Biochemist: The target is endoribonuclease YbeY from an unclassified Candidatus Omnitrophota, and the binder is a 94-residue minibinder.

Target sequence: MTEGVKLPFSKEKAVRYAEKILSILGNRAGSICILFTDDALIRRLNKRYRKRDKSTDVLAFETGDIIISAETAARNSRGFGSTLADELKLYMIHGILHLSGYDDTTSPKKETMRIMEERVLKRL

Starting design: MDEFEEVERLFREALEALPGDGGKMRLQVTAVDEEDGEELPLTLELSRENGEYFAEVEVGDREHLFVAPSAEALVAMIAAFLRARADHVHVRRQ

Co-folded model of the target and the binder:
Amino acid sequence: MTEGVKLPFSKEKAVRYAEKILSILGNRAGSICILFTDDALIRRLNKRYRKRDKSTDVLAFETGDIIISAETAARNSRGFGSTLADELKLYMIHGILHLSGYDDTTSPKKETMRIMEERVLKRL
Amino acid sequence: MDEFEEVERLFREALEALPGDGGKMRLQVTAVDEEDGEELPLTLELSRENGEYFAEVEVGDREHLFVAPSAEALVAMIAAFLRARADHVHVRRQ
Repeated sequence: MTEGVKLPFSKEKAVRYAEKILSILGNRAGSICILFTDDALIRRLNKRYRKRDKSTDVLAFETGDIIISAETAARNSRGFGSTLADELKLYMIHGILHLSGYDDTTSPKKETMRIMEERVLKRL
Repeated sequence: MDEFEEVERLFREALEALPGDGGKMRLQVTAVDEEDGEELPLTLELSRENGEYFAEVEVGDREHLFVAPSAEALVAMIAAFLRARADHVHVRRQ
């Protein structure tokens, strides 16, 4: 029997983080939707809509939907020595950056994205 | 009518009926695997606050949190979640 990962912040706080990220990035148009879920569901969505049968940390769809695996965040935060809350904030930032036109398809773009993520995280 | 479309309609109506200042409602959905008819009961807690819409659902020991800016957006995400888990669904209100 496995136990689910509990979010380290309230649903209201999650909204405030998302709003602040959008404000920092100047994206005042459009609405975003967020689903915090587990590895199993994000894997199914990844397979169904991206044709990749594997778990991932964050999916972002052009419709404004961001899907986040809290289980992946918990594992990665332990591996990095960070808090679960900071890891989840990074995933939210990552998804919103994708919706804002950033991508990570090349090493320079990955580095640019990493810099932006760190900058935004410090301002939350 | 598509079973998922009926769920979407009922959930949207439930969300729009909630007070905007912290109203909550619980709905039960049974997800059914068409191949063996196995039923998975899910309880969804729907809520509204400050113009935002939420759904919280437990499947076994796992929690899922949905956050959306409108009833339409929230219901679409719920439907995608349900379609990823089941071939058939039906709603029971408690």

How does the binder sit?

Structural biologist: Every structure and effect here is predicted, and none comes from measurement. The binder's fourth strand pairs with a target strand, its L65 and V67 making backbone hydrogen bonds to target F36 and I34. Its third strand faces target K11 and V15, while its second helix lies over target L35, L41 and L45. Each candidate builds on the current lead, the best design so far.

Biochemist: Binder E49, in the second strand, only grazes target E12. What's the likely effect of E49F?

Structural biologist: Likely a large loss in binding. The candidate has no reliable docked arrangement, which so marginal a contact doesn't explain.

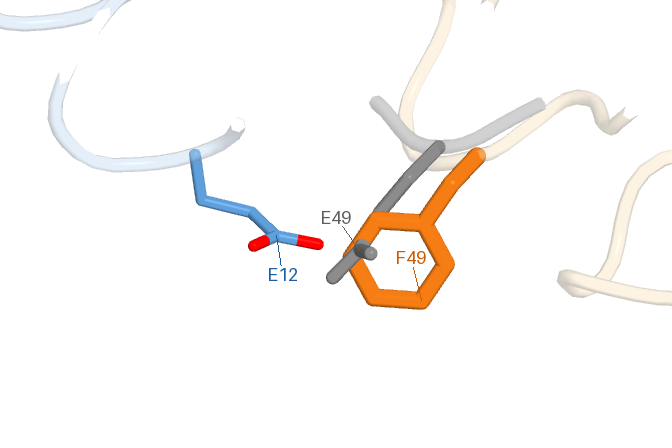
E49F beside target E12, with the old side chain gray, the new one orange and target residues blue. Only one of the repeated predictions is pictured each time, with dashes for its possible hydrogen bonds; the text goes by what most predictions agree on, which may be fewer bonds.

Biochemist: Binder R85, in the second helix, brushes target L41 and R44. What happens to binding with R85L?

Structural biologist: It probably improves greatly, and this becomes the current lead. L85 makes a backbone hydrogen bond to target R44, and binder A84 and H64 settle against target R44 and L41, respectively. Removing a positive charge near that arginine may let the helix sit closer.

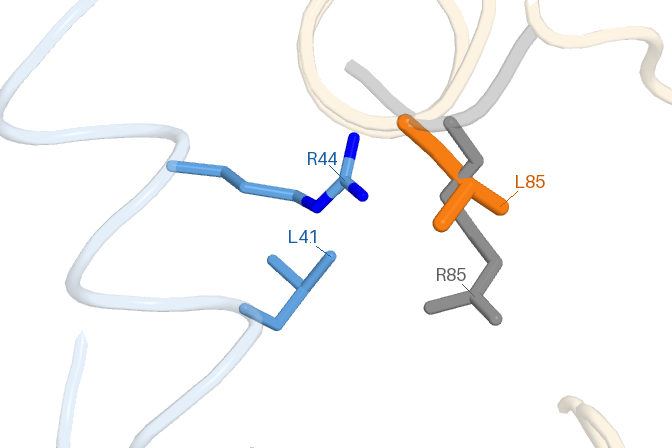
R85L with target L41 and R44.

Biochemist: Binder L65 rests against target L7, K11 and F36, and binder F81 against target L41. What's the verdict on L65H with F81N?

Structural biologist: Unfavorable: much weaker predicted binding, with no dependable placement on the target. Both edits put polar groups at hydrophobic contacts, a plausible cause, though their effects can't be separated.

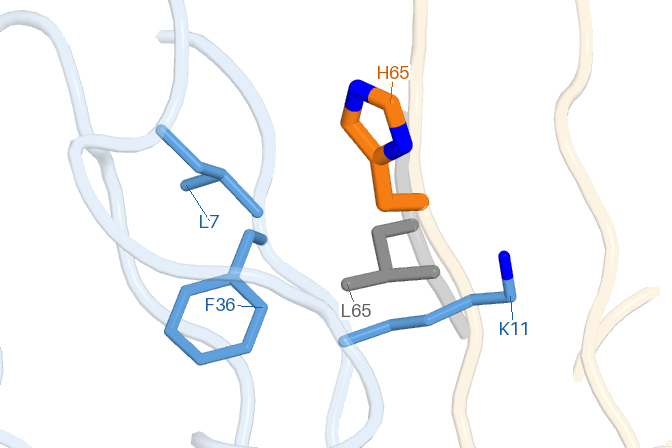
L65H with target L7, K11 and F36.

Biochemist: Binder loop residue D61 touches the similarly charged target E3, and L85 has its backbone bond to target R44. Does D61I with L85I gain affinity?

Structural biologist: No, predicted affinity falls sharply. I61 still touches target E3, but I85 lacks the hydrogen bond, and binder A84 stops packing against target R44. Beta-branched isoleucine may suit the helix less than leucine, although either edit could be responsible.

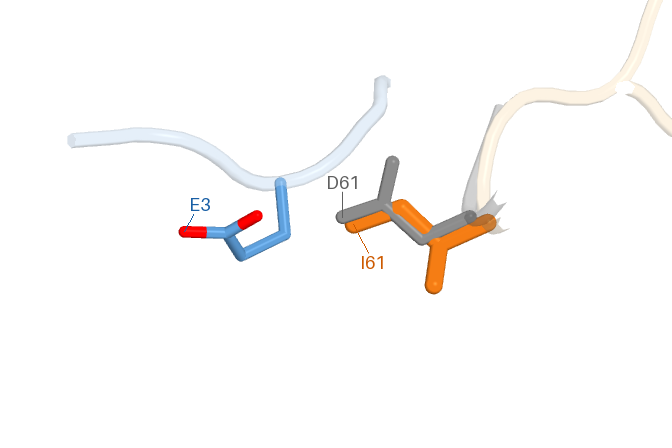
D61I with target E3.

Biochemist: Binder E52 touches target V15 near target E19, and binder F66 lies against target L35. What would you expect from E52Q with F66Y?

Structural biologist: Probably much weaker binding. Both keep their packing partners, and binder D87 gains a salt bridge to target R48, but binder A84 loses its backbone bond to target R44. Burying the tyrosine hydroxyl could be costly, though the pair doesn't isolate that.

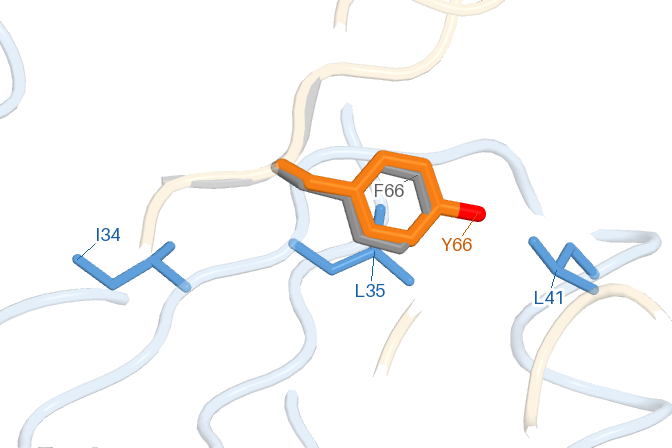
F66Y with target I34, L35 and L41.

Biochemist: Binder R62, in the fourth strand, forms salt bridges with target D38 and E71. If I introduce R62I, does binding go down?

Structural biologist: Yes, it's predicted to drop. I62 and binder H64 both touch target D38, but the bridges are gone. Isoleucine seems to offer too little packing in exchange.

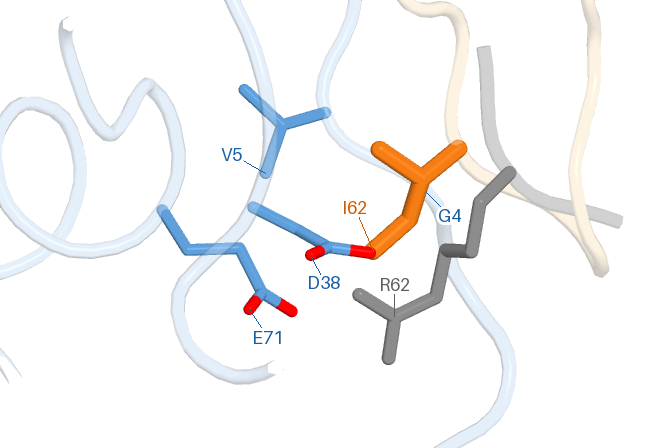
R62I with target G4, V5, D38 and E71.

Biochemist: Back to binder F81, on the second helix against target L41. What's the likely effect of F81Y alone?

Structural biologist: Likely a large loss in binding. The ring still meets target L41, and binder K24 now lies near the positive target K11. I suspect the hydroxyl is poorly accommodated in hydrophobic surroundings, where it would shed water without compensation.

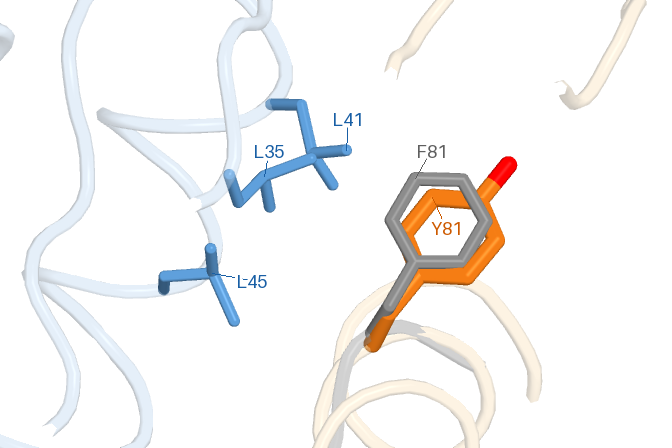
F81Y with target L35, L41 and L45.

Biochemist: Binder G23, in the first strand, has no consistent contact with the target. What happens with G23S?

Structural biologist: Binding probably stays level, so the edit isn't kept. Serine finds no lasting partner either, which may be why. Binder K24 approaches target K11 here too, so that repulsion alone is unlikely to explain the loss with F81Y.

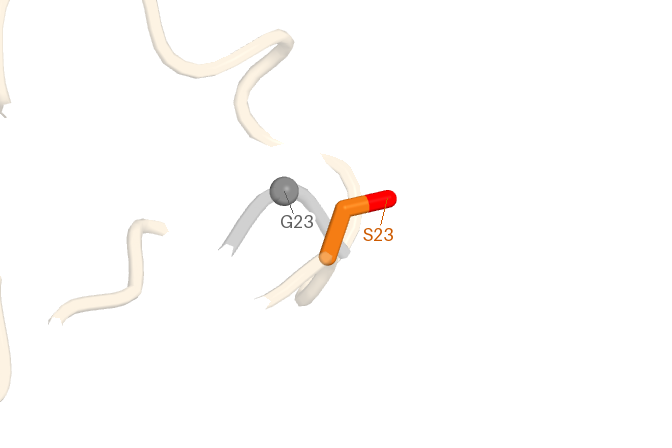
G23S, with no target residue close enough to draw.

Biochemist: Binder E56, in the third strand, forms a salt bridge with target K11. What's the verdict on E56Y?

Structural biologist: Indifferent: no real change in predicted binding, and E56 stays. Tyrosine lies against target K11, so packing along the lysine may make up for the lost charge pair.

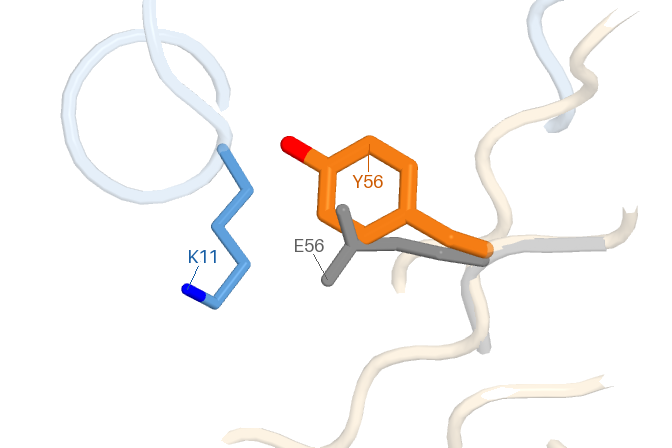
E56Y with target K11.

Biochemist: Binder R62 still bridges to target D38 and E71. Is R62M a gain-of-affinity edit?

Structural biologist: No, computed affinity is about unchanged, and arginine stays. Methionine touches target G4, V5, D38 and E71. Its long, flexible chain apparently recovers enough packing to offset the bridges, whereas the shorter isoleucine doesn't.

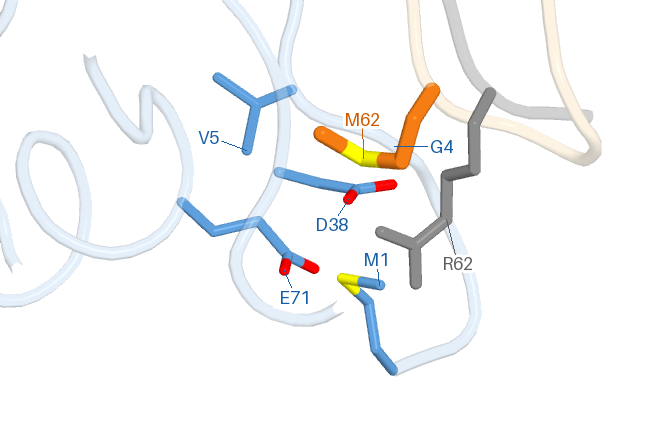
R62M with target M1, G4, V5, D38 and E71.

Biochemist: Binder A80, in the second helix, sits against target Y49. What would you expect A80W to do?

Structural biologist: Probably weaken binding a great deal. Tryptophan still meets target Y49, but binder A84 no longer packs against target R44. The bulky ring may prop the helix away from the surface.

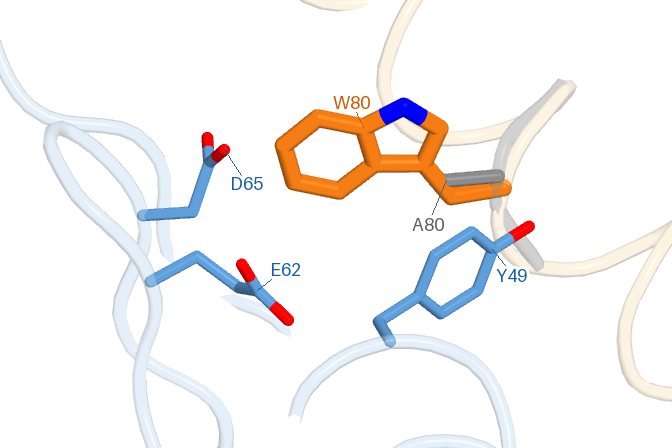
A80W with target Y49, E62 and D65.

Biochemist: On that helix, binder R83 touches target R48, positive against positive. If I introduce R83E, does binding go down?

Structural biologist: No, it's expected to hold steady, and the current lead stands. E83 forms a salt bridge with target R48, yet brings no clear benefit. Perhaps water screens this site enough that neither charge matters much.

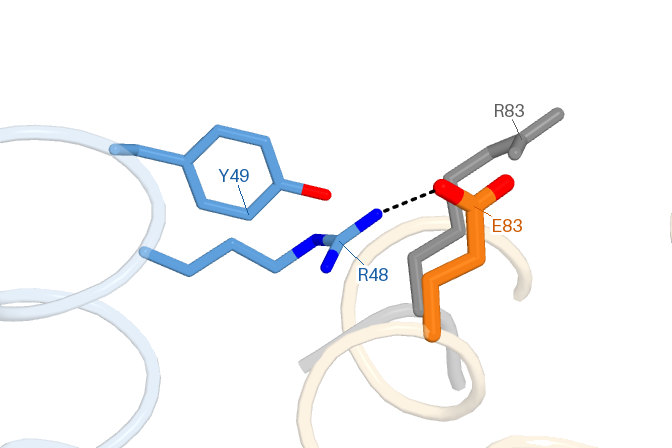
R83E with target R48 and Y49.

Biochemist: Binder A68, in the fourth strand, contacts target C33. What's the likely effect of A68L?

Structural biologist: Likely a large loss in binding. Leucine keeps that contact, but the binder shifts: its L65 loses packing with target L7 and F36, and its M77 with target I34. New salt bridges to target R44 and R48 don't compensate. There seems to be room only for a small side chain.

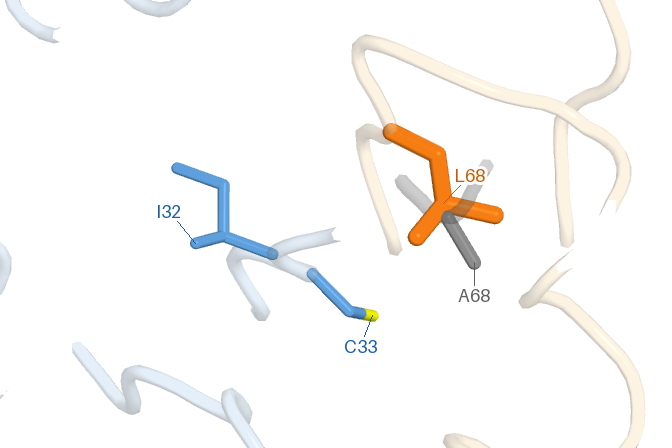
A68L with target I32 and C33.

Biochemist: Next door, binder V67 pairs backbones with target I34. What happens when the binder carries V67W?

Structural biologist: Binding probably deteriorates badly. Tryptophan keeps the backbone bond and reaches target V15, A18 and I34, while binder L65 loses target L7. The extra bulk may disturb neighboring packing by more than its own contacts are worth.

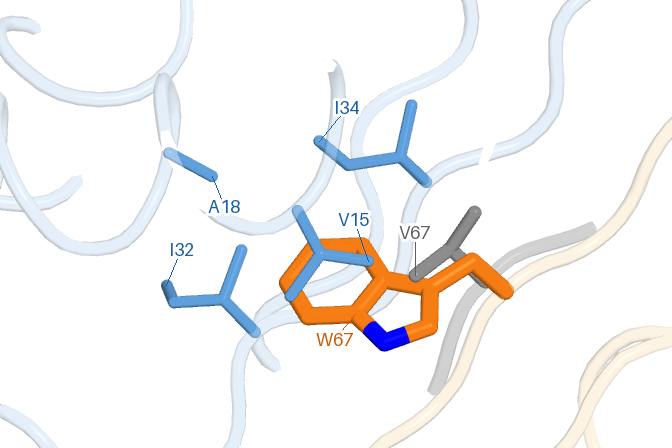
V67W with target V15, A18, I32 and I34.

Biochemist: Binder F66 contacts target L35, and binder A80 contacts target Y49. What's the verdict on F66E with A80D?

Structural biologist: Unfavorable: far weaker predicted binding, and no trustworthy bound arrangement. Burying carboxylates at nonpolar contacts is probably expensive, but I can't assign the loss to either edit alone.

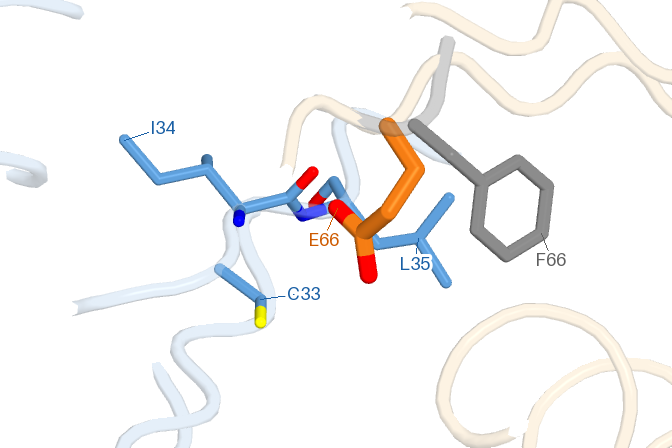
F66E laid onto the earlier design's pose, with target C33, I34 and L35.

Biochemist: Binder P69, in the loop after the fourth strand, only skims target S31, I32 and C33. Is P69F a gain-of-affinity edit?

Structural biologist: Yes, predicted affinity improves, and P69F joins R85L in the current lead. The ring reaches target V15, A18, E19, L22, A29 and I32, and the backbone hydrogen-bonds to target I32. Covering this largely hydrophobic patch probably helps, as may gaining the backbone NH that proline lacks. Binder L85 loses its bond to target R44, so that bond seems dispensable.

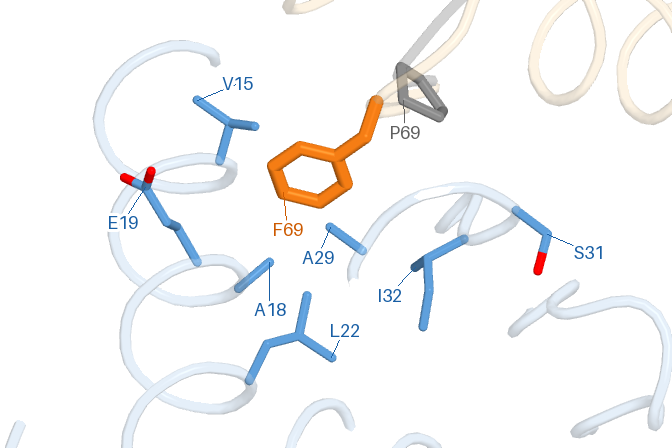
P69F with target V15, A18, E19, L22, A29, S31 and I32.

Biochemist: Binder loop residue E34 has no stable target partner, while binder M77, in the second helix, touches target C33, L35, D65 and I67. What would you expect from E34A with M77T?

Structural biologist: Probably stronger binding, and both edits enter the current lead. T77 keeps target C33 and hydrogen-bonds to target D65. A34 only grazes target R44, but binder D33 and E35 gain salt bridges to target R44 and R43, respectively. Either set of polar contacts could explain the gain, which comes despite binder F69 losing its backbone bond.

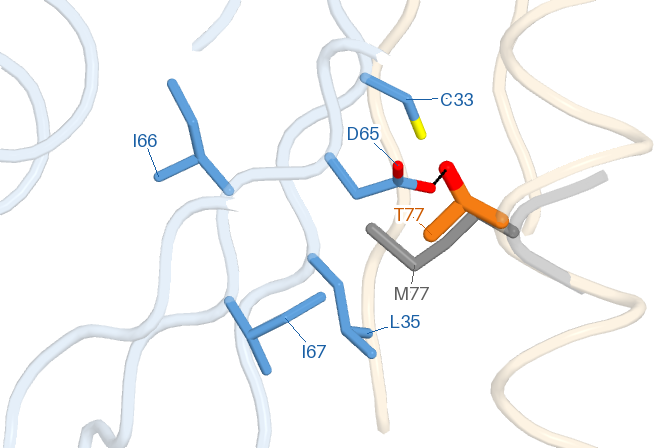
M77T with target C33, L35, D65, I66 and I67.

Biochemist: Binder F54, in the third strand, lies against target K11 and V15. If I introduce F54D, does binding go down?

Structural biologist: No, it's predicted to hold steady, and F54 stays. Aspartate gives up target V15 but still touches target K11 and adds a salt bridge to it, apparently an even trade.

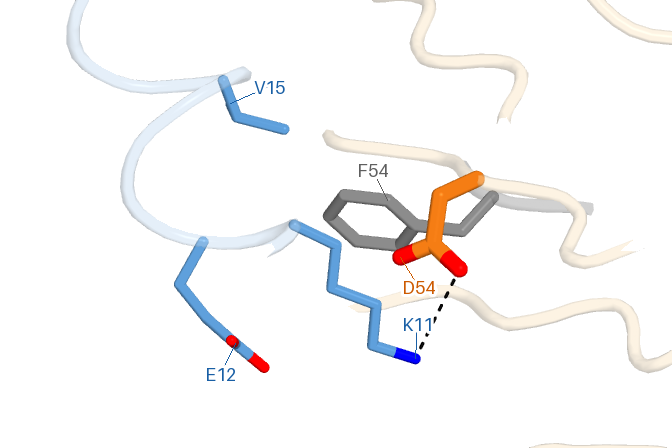
F54D with target K11, E12 and V15.

Biochemist: On the same strand, binder E52 touches target V15 and sits near the negative target E19. What's the likely effect of E52K?

Structural biologist: Likely no real change in binding, so it isn't carried forward. Lysine keeps target V15 and bridges to target E19, and binder F69 regains its backbone bond to target I32. The contacts don't explain why no benefit follows.

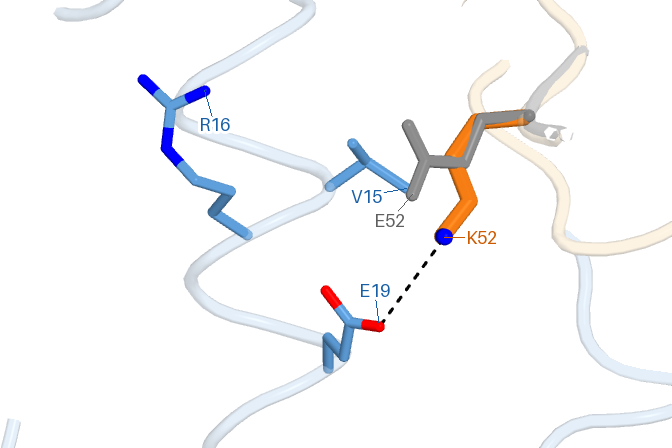
E52K with target V15, R16 and E19.

Biochemist: Which design comes out best overall?

Structural biologist: The one carrying E34A, P69F, M77T and R85L. It is predicted to bind far better than the start, with a confidently modelled interface.

Final design: MDEFEEVERLFREALEALPGDGGKMRLQVTAVDAEDGEELPLTLELSRENGEYFAEVEVGDREHLFVAFSAEALVATIAAFLRALADHVHVRRQ

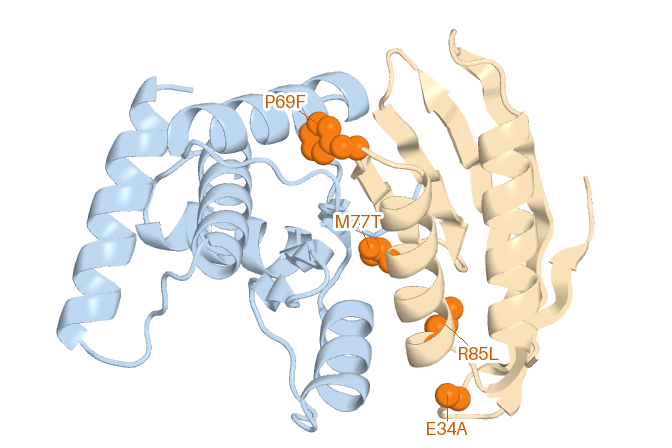
The final complex, with the target pale blue, the binder pale orange and side chains that differ from the start as orange spheres.

Biochemist: What does this target want from a binder?

Structural biologist: The predictions favor a strand paired with target I34 and F36 through binder L65 and V67, flanked by hydrophobic packing from binder F66 and F81. They favor phenylalanine at binder position 69, reaching the patch around target A18 and L22, and leucine over arginine at 85, beside target R44. Threonine at 77 and alanine at 34 are favored as a pair, bringing polar contacts to target D65, R43 and R44.

Binder position 62 does better with long arginine or methionine than with isoleucine. Positions 52, 54, 56 and 83 tolerate the single edits tried, and adding a salt bridge at 52, 54 or 83 brings no clear gain.

The predictions argue against extra bulk at binder V67, A68 and A80, and against even an added hydroxyl on F81. Polar replacements at binder 65 and 66 also look risky, though that evidence comes only from paired edits.